Side-chain replacements in a minibinder for a Chloroflexota protein

Our target is the thiamine pyrophosphate enzyme N-terminal TPP-binding domain-containing protein from Chloroflexota.

Target sequence: MTTQGTTEGLTARSMVEHISAQGVTHMVTLPDSETNFMYDNMTESGMEVVPIAREGEAIAIAAGLWIANQKPAVMIQNSGLFESGDALRGLGIGIDLPLVMFIGYRGYTRHGDTPDSAAQFLEPFLHTWGTPYWIIETDAELDRIALAFKKAEETSKPVAVLIGAEYVSV

Starting binder: MRKNRKLTPEERARQRRDLRKVLQLVGDASDDLVDAILNNDNAAIADVLAAARTFQNRPEELEIVLRVVAAF

In silico complex, binder last:
Amino acid sequence: MTTQGTTEGLTARSMVEHISAQGVTHMVTLPDSETNFMYDNMTESGMEVVPIAREGEAIAIAAGLWIANQKPAVMIQNSGLFESGDALRGLGIGIDLPLVMFIGYRGYTRHGDTPDSAAQFLEPFLHTWGTPYWIIETDAELDRIALAFKKAEETSKPVAVLIGAEYVSV
Amino acid sequence: MRKNRKLTPEERARQRRDLRKVLQLVGDASDDLVDAILNNDNAAIADVLAAARTFQNRPEELEIVLRVVAAF
């Protein structure tokens, strides 16, 4: 038996379906176990996965894709966003890049209090750059993805979608 | 992929504007340079990167942007 219909979780398939519905052509992401599960869903949707070796490169690659008239998004962890702060300032904000960034919110889970500063500083970091964001914990919040893309287009600036849960199925 | 579909005039104008914003980070955003880069002029790309190494403290990010654009 699958866990479908018995939990209020976040599923990789539904996440990718909502992202693909926004016309995303390329997902710039660092490979990991959760990205591997989403890889098949993204590929089946027609989205190209652009694997990177260092999360700090993600915003620059996305800027190039956007200039090339593609519709990129970024998927990285909160620690990778901290590494990317100057790129967010110059290439994200500075060139009016309407980029949606999907940020893993490690340390936000229900596994207990953690001293992980990546969780403690993620929202303050986004506030420093004036970057709007939404948090998603379950499939019930996935409609916030469309809100994030609309906000990015309205402001011509990056926005963030924070992934506040582990995926419960593939 | 093989991503070279024909752009509308409006899409081309946006692409040029957006590339100009990136080139302004290194202080040179002439229309001739924008055209050269969008036409995959490798000498123009090399000149921009050389200038970025002189005047910008993060030329590696600019190189990534220009190489991705050139791939299309």
């Amino acid at each position: 038996m699958t866990t479908q219909g018995t939990t209020e979780g976040l599923t990789a398939r539904s996440m990718v379906e909502h992202i693909s519905a926004q016309g995303v052509t390329h997902m710039v992401t660092l490979p990991d176990s959760e990205t591997n599960f989403m890889y098949d869903n993204m590929t089946e949707s027609g989205m190209e996965v652009v694997p990177i070796a260092r999360e700090g490169e993600a915003i620059a690659i996305a800027a190039g894709l956007w200039i090339a008239n593609q519709k990129p998004a970024v998927m990285i962890q909160n620690s990778g966003l901290f590494e990317s702060g100057d790129a967010l300032r110059g290439l994200g904000i500075g060139i009016d890049l309407p980029l949606v960034m999907f940020i893993g919110y490690r340390g936000y889970t229900r596994h207990g209090d953690t001293p992980d500063s990546a969780a403690q500083f993620l929202e303050p970091f986004l506030h420093t750059w004036g970057t709007p964001y939404w948090i998603i914990e379950t499939d019930a919040e996935l409609d916030r993805i469309a809100l994030a893309f609309k906000k990015a287009e309205e402001t011509s600036k990056p926005v963030a979608v924070l992934i506040g849960a582990e995926y419960v199925s593939v | 992929m093989r991503k070279n579909r024909k752009l509308t005039p409006e899409e081309r104008a946006r692409q040029r504007r957006d590339l100009r914003k990136v080139l302004q980070l290194v202080g040179d955003a002439s229309d001739d340079l924008v055209d050269a880069i969008l036409n995959n002029d490798n000498a123009a790309i090399a000149d921009v990167l050389a200038a970025a190494r002189t005047f910008q403290n993060r030329p590696e990010e600019l190189e990534i942007v220009l190489r991705v654009v050139a791939a299309f």

Every verdict on binding, like every structure, comes from a computed interface rather than a measurement.

We begin with K21Q. In the binder's first helix, K21 rests against target I95 and forms a salt bridge with target D96. Predicted affinity is lower, so the starting design remains the running best. Glutamine still reaches I95 but has no charge to pair with D96, which probably explains the loss.

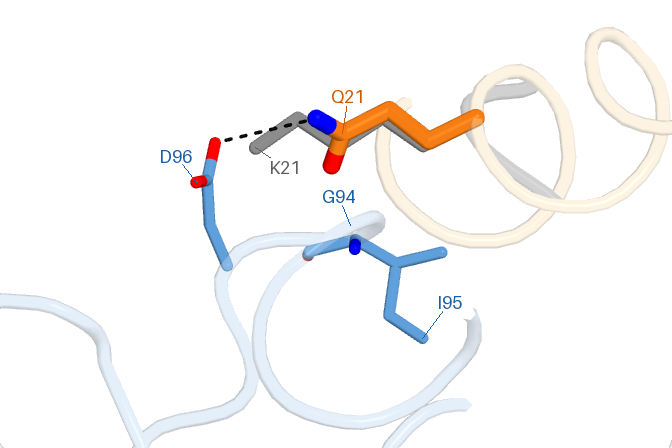
K21Q beside target G94, I95 and D96, with the old side chain gray, the new one orange and target residues blue. In every panel, a dashed line is a polar contact in that particular model; some don't hold up in repeat predictions, and the text doesn't count them.

Next comes E11F+D18G+F72D. Binder E11 grazes target N69, D18 brushes target W66 and I67, and F72 lies against target L65, A68 and Q70. This design is expected to be a far weaker binder, and we set it aside. It cannot be placed reliably on the target, so we have no new contacts to tell us which replacement is responsible.

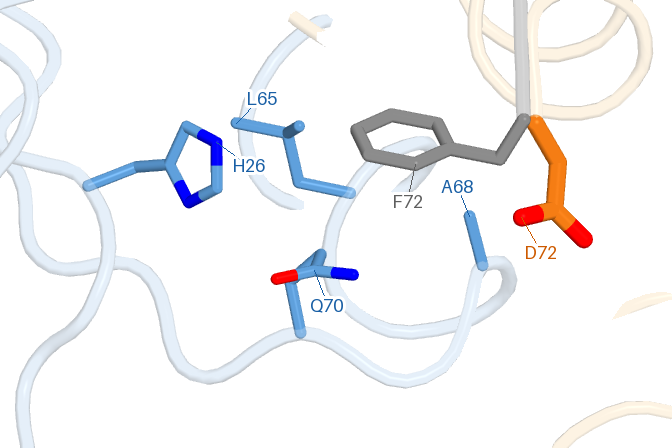
F72D with target H26, L65, A68 and Q70.

Now consider Q15M+Q56G+E61D. Binder Q15 touches target I67 and hydrogen-bonds to its backbone, loop residue Q56 has no steady partner, and E61, in the fourth helix, meets target A87. Predicted affinity is higher, and this becomes the running best. M15 now lies against target A68 and N69, while binder L7 loses N69. D61 touches target A60 but sits near the similarly charged target D86. Methionine may suit the nonpolar A68, though we cannot divide the credit among the replacements.

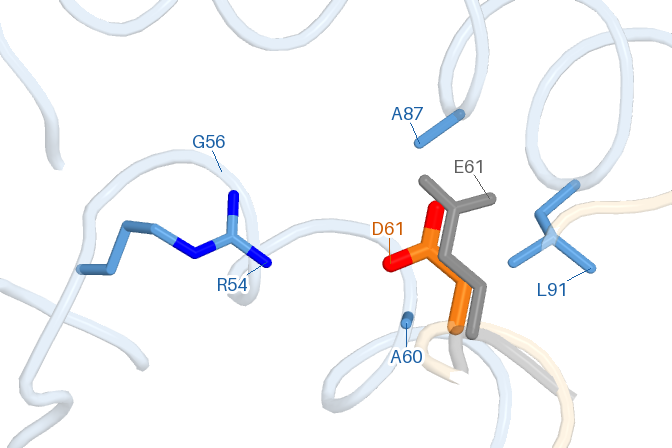
E61D with target R54, G56, A60, A87 and L91.

On that background we try V22I+R58N+V69T. Binder V22 touches target I95, R58 leans on target D86 near the positive target R54, and V69 covers target G64 and I67. We expect a weaker binder, so none is kept. I22 adds I67, N58 only skims D86, and T69 holds I67 while hydrogen-bonding to the backbone of G64. Losing arginine beside an aspartate could be costly, as could a hydroxyl in a nonpolar patch.

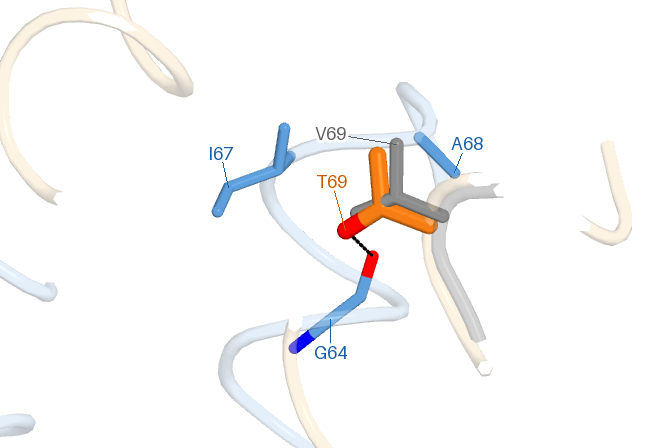
V69T with target G64, I67 and A68.

What about V65W? This valine in the binder's fourth helix nestles against target A60 and L91. Predicted affinity is far lower, and valine stays. No dependable bound arrangement emerges, plausibly because tryptophan is too bulky for the space between the helices.

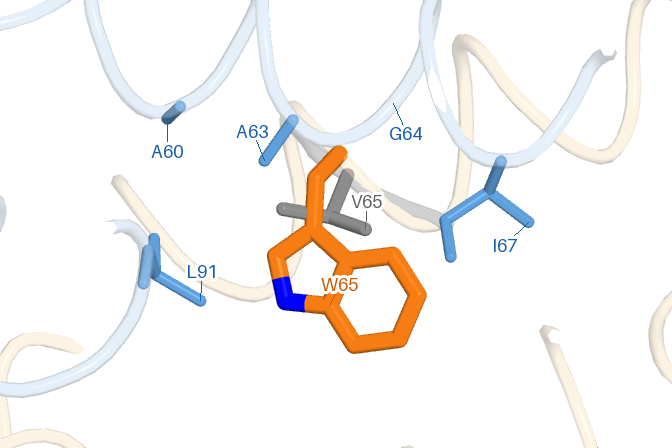
V65W among target A60, A63, G64, I67 and L91.

D18K reverses a charge in the binder's first helix, where the aspartate currently rests on target W66 and I67. The design is expected to be a stronger binder and takes over as the running best. Lysine keeps both contacts and adds hydrogen bonds to the backbone of W66 and to target N69, although binder E11 no longer sits against N69. The likely advantage is a long side chain whose tip donates hydrogen bonds, something aspartate cannot offer.

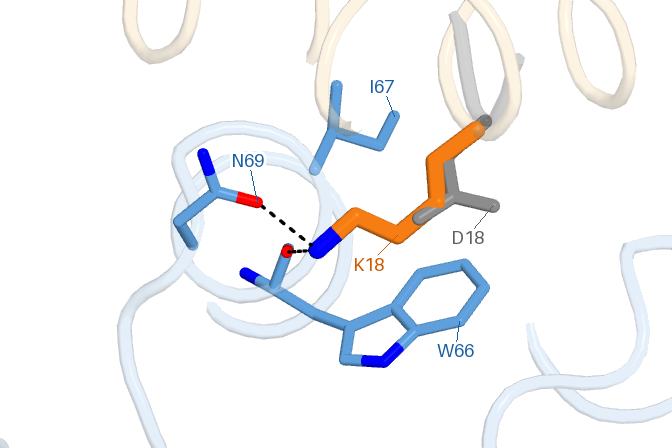
D18K with target W66, I67 and N69.

Take M15Q+K18A+G56Q. Binder M15 touches target A68, K18 makes the bonds we just saw, and G56 has no lasting contact. Predicted affinity falls a long way, and the running best stands. Q15 regains its hold on target I67, Q56 brushes target R89, and A18 keeps only a contact with target W66. Binder R14 picks up W66 and target N69, while binder E11 loses a backbone hydrogen bond to N69. The missing lysine is a reasonable suspect, but it does not change alone.

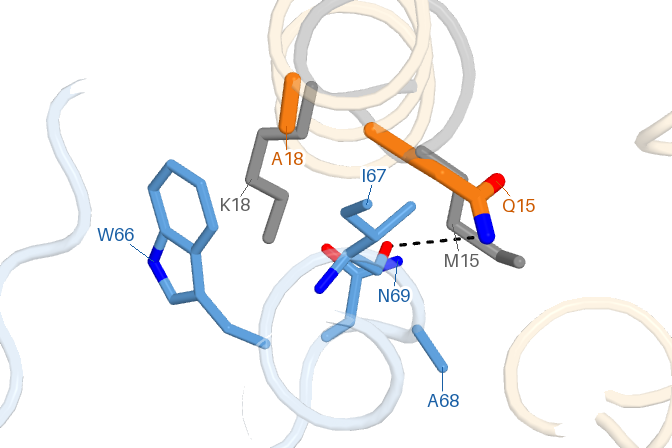
M15Q+K18A with target W66, I67, A68 and N69.

At the binder's C-terminus, F72T replaces the ring lying against target L65, A68 and Q70. Predicted affinity is about the same, so we retain phenylalanine. Threonine keeps A68 and Q70, suggesting that reaching L65 from here adds little.

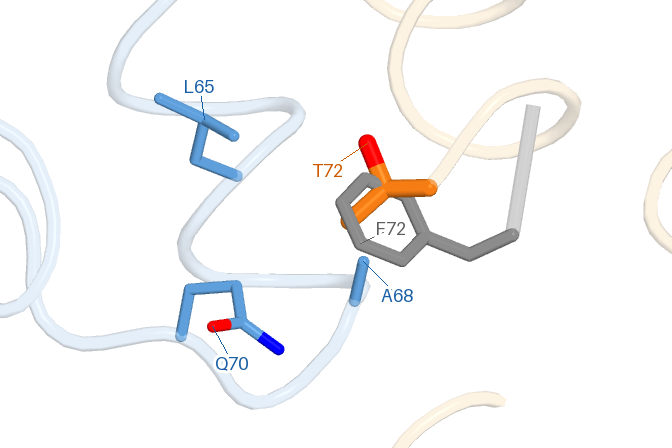
F72T with target L65, A68 and Q70.

With V65S we return to the binder valine that meets target A60 and L91. This is expected to be a comparable binder, and the running best is unchanged. Serine trades those nonpolar contacts for a hydrogen bond to the backbone of A60, which may compensate. Recalling tryptophan, we can infer that size matters more here than polarity.

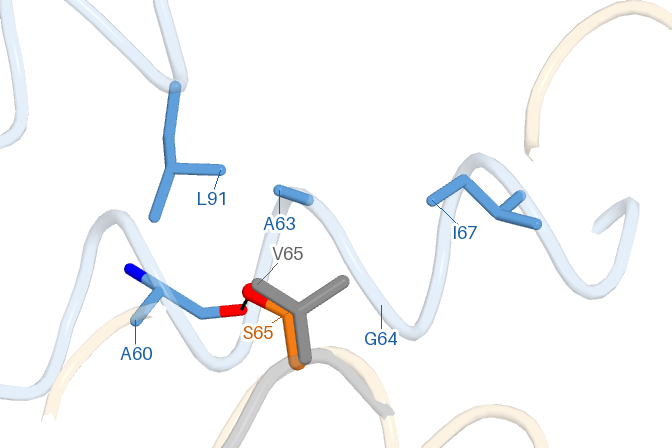
V65S among target A60, A63, G64, I67 and L91.

F72H puts a different ring where the binder's phenylalanine touches target L65, A68 and Q70. Predicted affinity hardly moves, and F72 stays. Histidine contacts only A68, so this end of the chain appears undemanding.

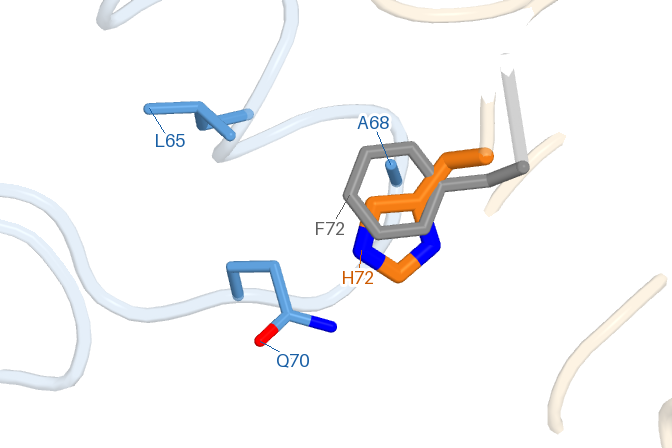
F72H with target L65, A68 and Q70.

Our next design is R14T+M15Y+K18L. Binder R14 grazes target N69, M15 sits on target A68, and K18 engages target W66, I67 and N69. A much weaker binder is expected, and we discard it. T14 still grazes N69, and Y15 adds a hydrogen bond to the backbone of A68. L18 touches W66 and I67 but makes neither of lysine's hydrogen bonds. That again points toward the lysine's tip, although the other replacements may contribute.

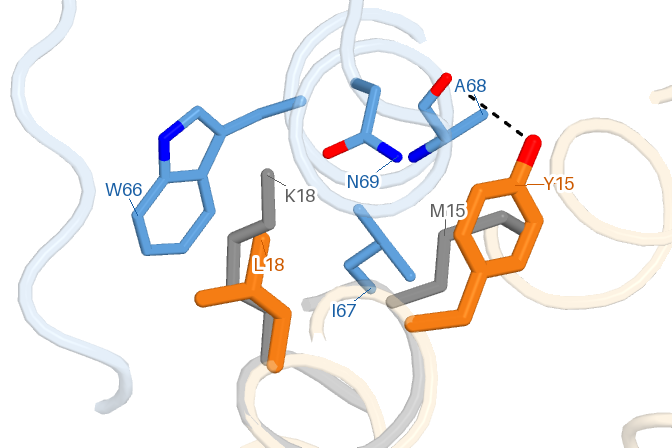
M15Y+K18L with target W66, I67, A68 and N69.

N57Y changes a binder loop residue that only just reaches target R89. Here predicted affinity is higher, giving us a new running best. Tyrosine settles against target G90. Since glycine has no side chain, it probably leaves an open surface for the ring to cover.

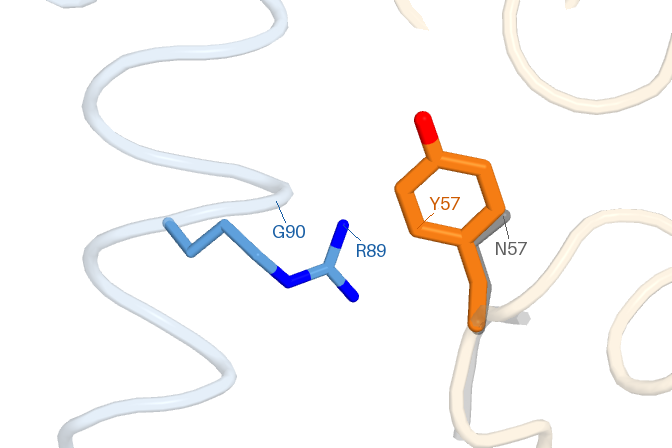
N57Y with target R89 and G90.

With Y57 in place, we revisit F72T, the binder's ring still lying against target L65, A68 and Q70. Predicted affinity is essentially level, and the replacement is not carried forward. Threonine again keeps A68 and Q70, and binder V68 gains target I61. As before, the ring seems dispensable.

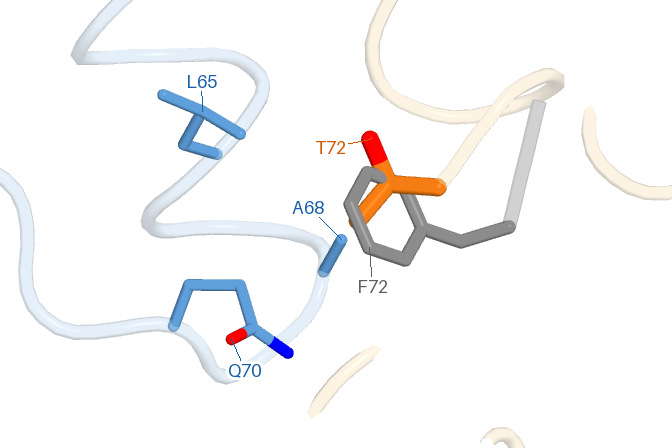
F72T beside target L65, A68 and Q70.

Back in the binder's first helix, L19F enlarges a residue in faint contact with target I67. It is expected to be a weaker binder, so leucine remains. Phenylalanine actually makes fuller contact with I67, so the contacts do not explain this result.

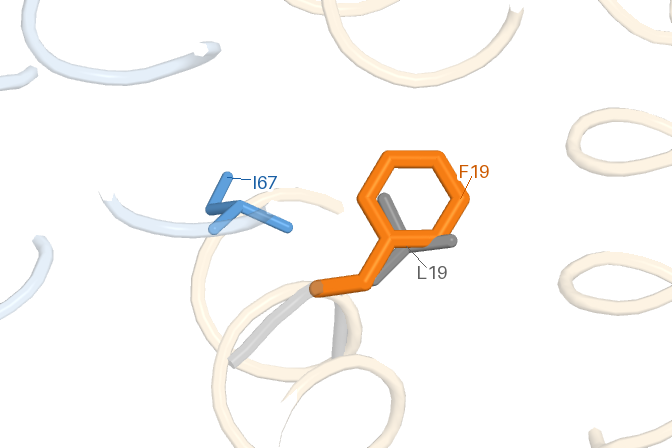
L19F with target I67.

N4D introduces a negative charge near the binder's N-terminus, where asparagine has no consistent target partner. Predicted affinity is much as before, and we keep N4. Aspartate also finds no partner, presumably why it makes little difference.

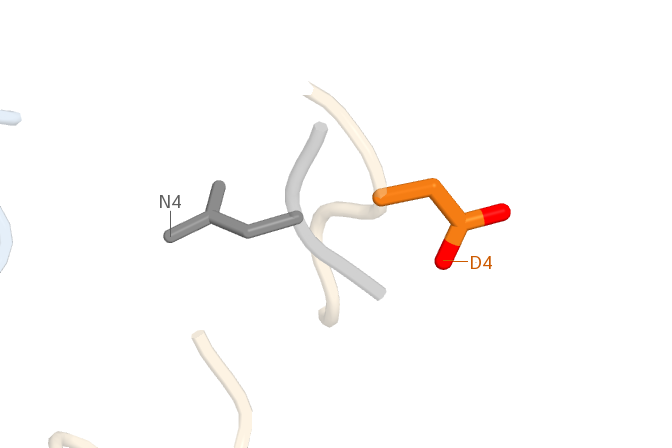
N4D, with no target residue close enough to show.

N40G removes the side chain of a binder loop residue that makes no regular contact with the target. We expect about equal binding and leave the running best alone. Glycine stays clear of the target too, and the loop apparently tolerates it.

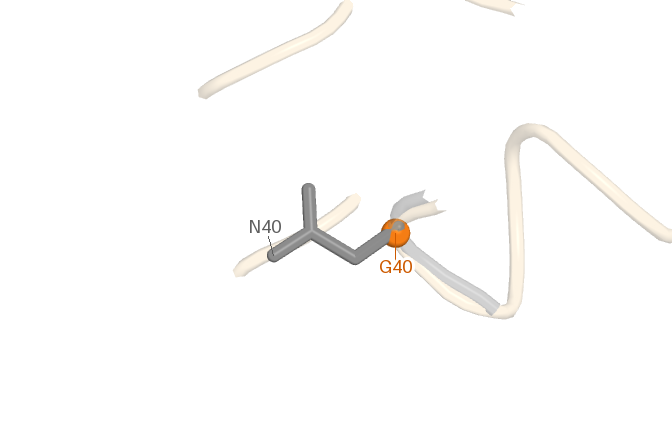
N40G, with no target residue near enough to draw.

Now take L25S, where the binder's first helix sets a leucine against target I95. Predicted affinity is lower, and we keep leucine. Serine has no steady contact, although binder Y57 gains target L91. Uncovering the nonpolar I95 is the likely cost.

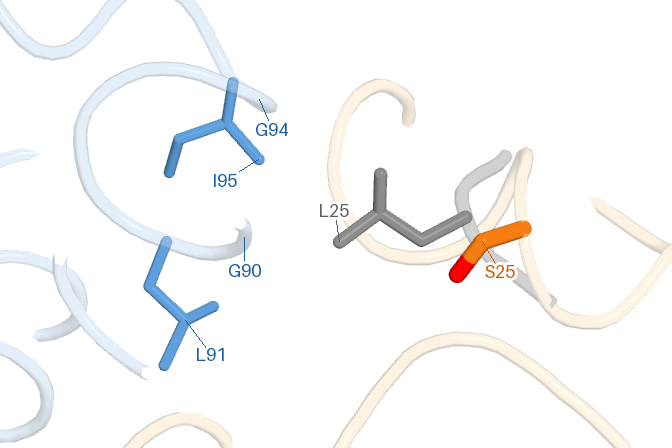
L25S with target G90, L91, G94 and I95.

F55Y adds a hydroxyl to a ring in the binder's third helix that has no persistent target contact. There is no real change in predicted affinity, so F55 stays. Tyrosine does not engage the target either, which would account for that.

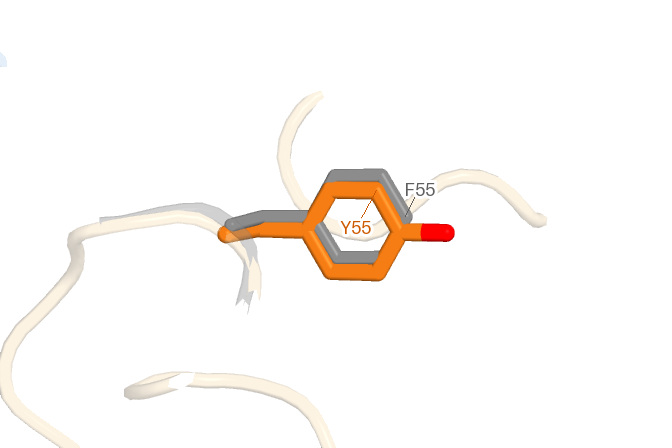
F55Y, with no target residue close enough to appear.

The best design overall carries Q15M+D18K+Q56G+N57Y+E61D and is expected to be a far stronger binder than the start.

Its sequence: MRKNRKLTPEERARMRRKLRKVLQLVGDASDDLVDAILNNDNAAIADVLAAARTFGYRPEDLEIVLRVVAAF

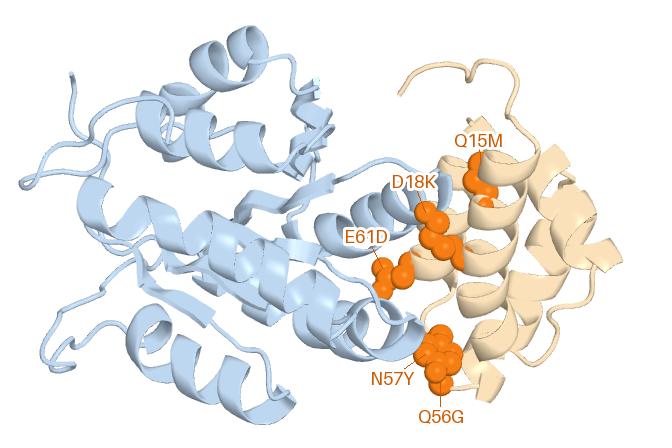
The final complex, with the target pale blue, the binder pale orange and side chains that differ from the start as orange spheres.

So what does this target want? Along the binder's first helix, the predictions favor lysine at 18, hydrogen-bonding to target W66 and N69, lysine at 21, pairing with target D96, and leucine at 25, joining binder V22 over target I95. In the loop, they favor tyrosine at 57 against target G90. Binder M15, G56 and D61 are supported only as a group.

The binder's fourth helix lays I64, V65, V68 and V69 along the target helix around A60 and G64. There the predictions favor keeping position 65 small, with valine or serine, while the terminal position 72 accepts phenylalanine, threonine or histidine. They argue against tryptophan at 65, phenylalanine at 19, glutamine at 21 and serine at 25, and, less directly, against giving up the lysine at 18.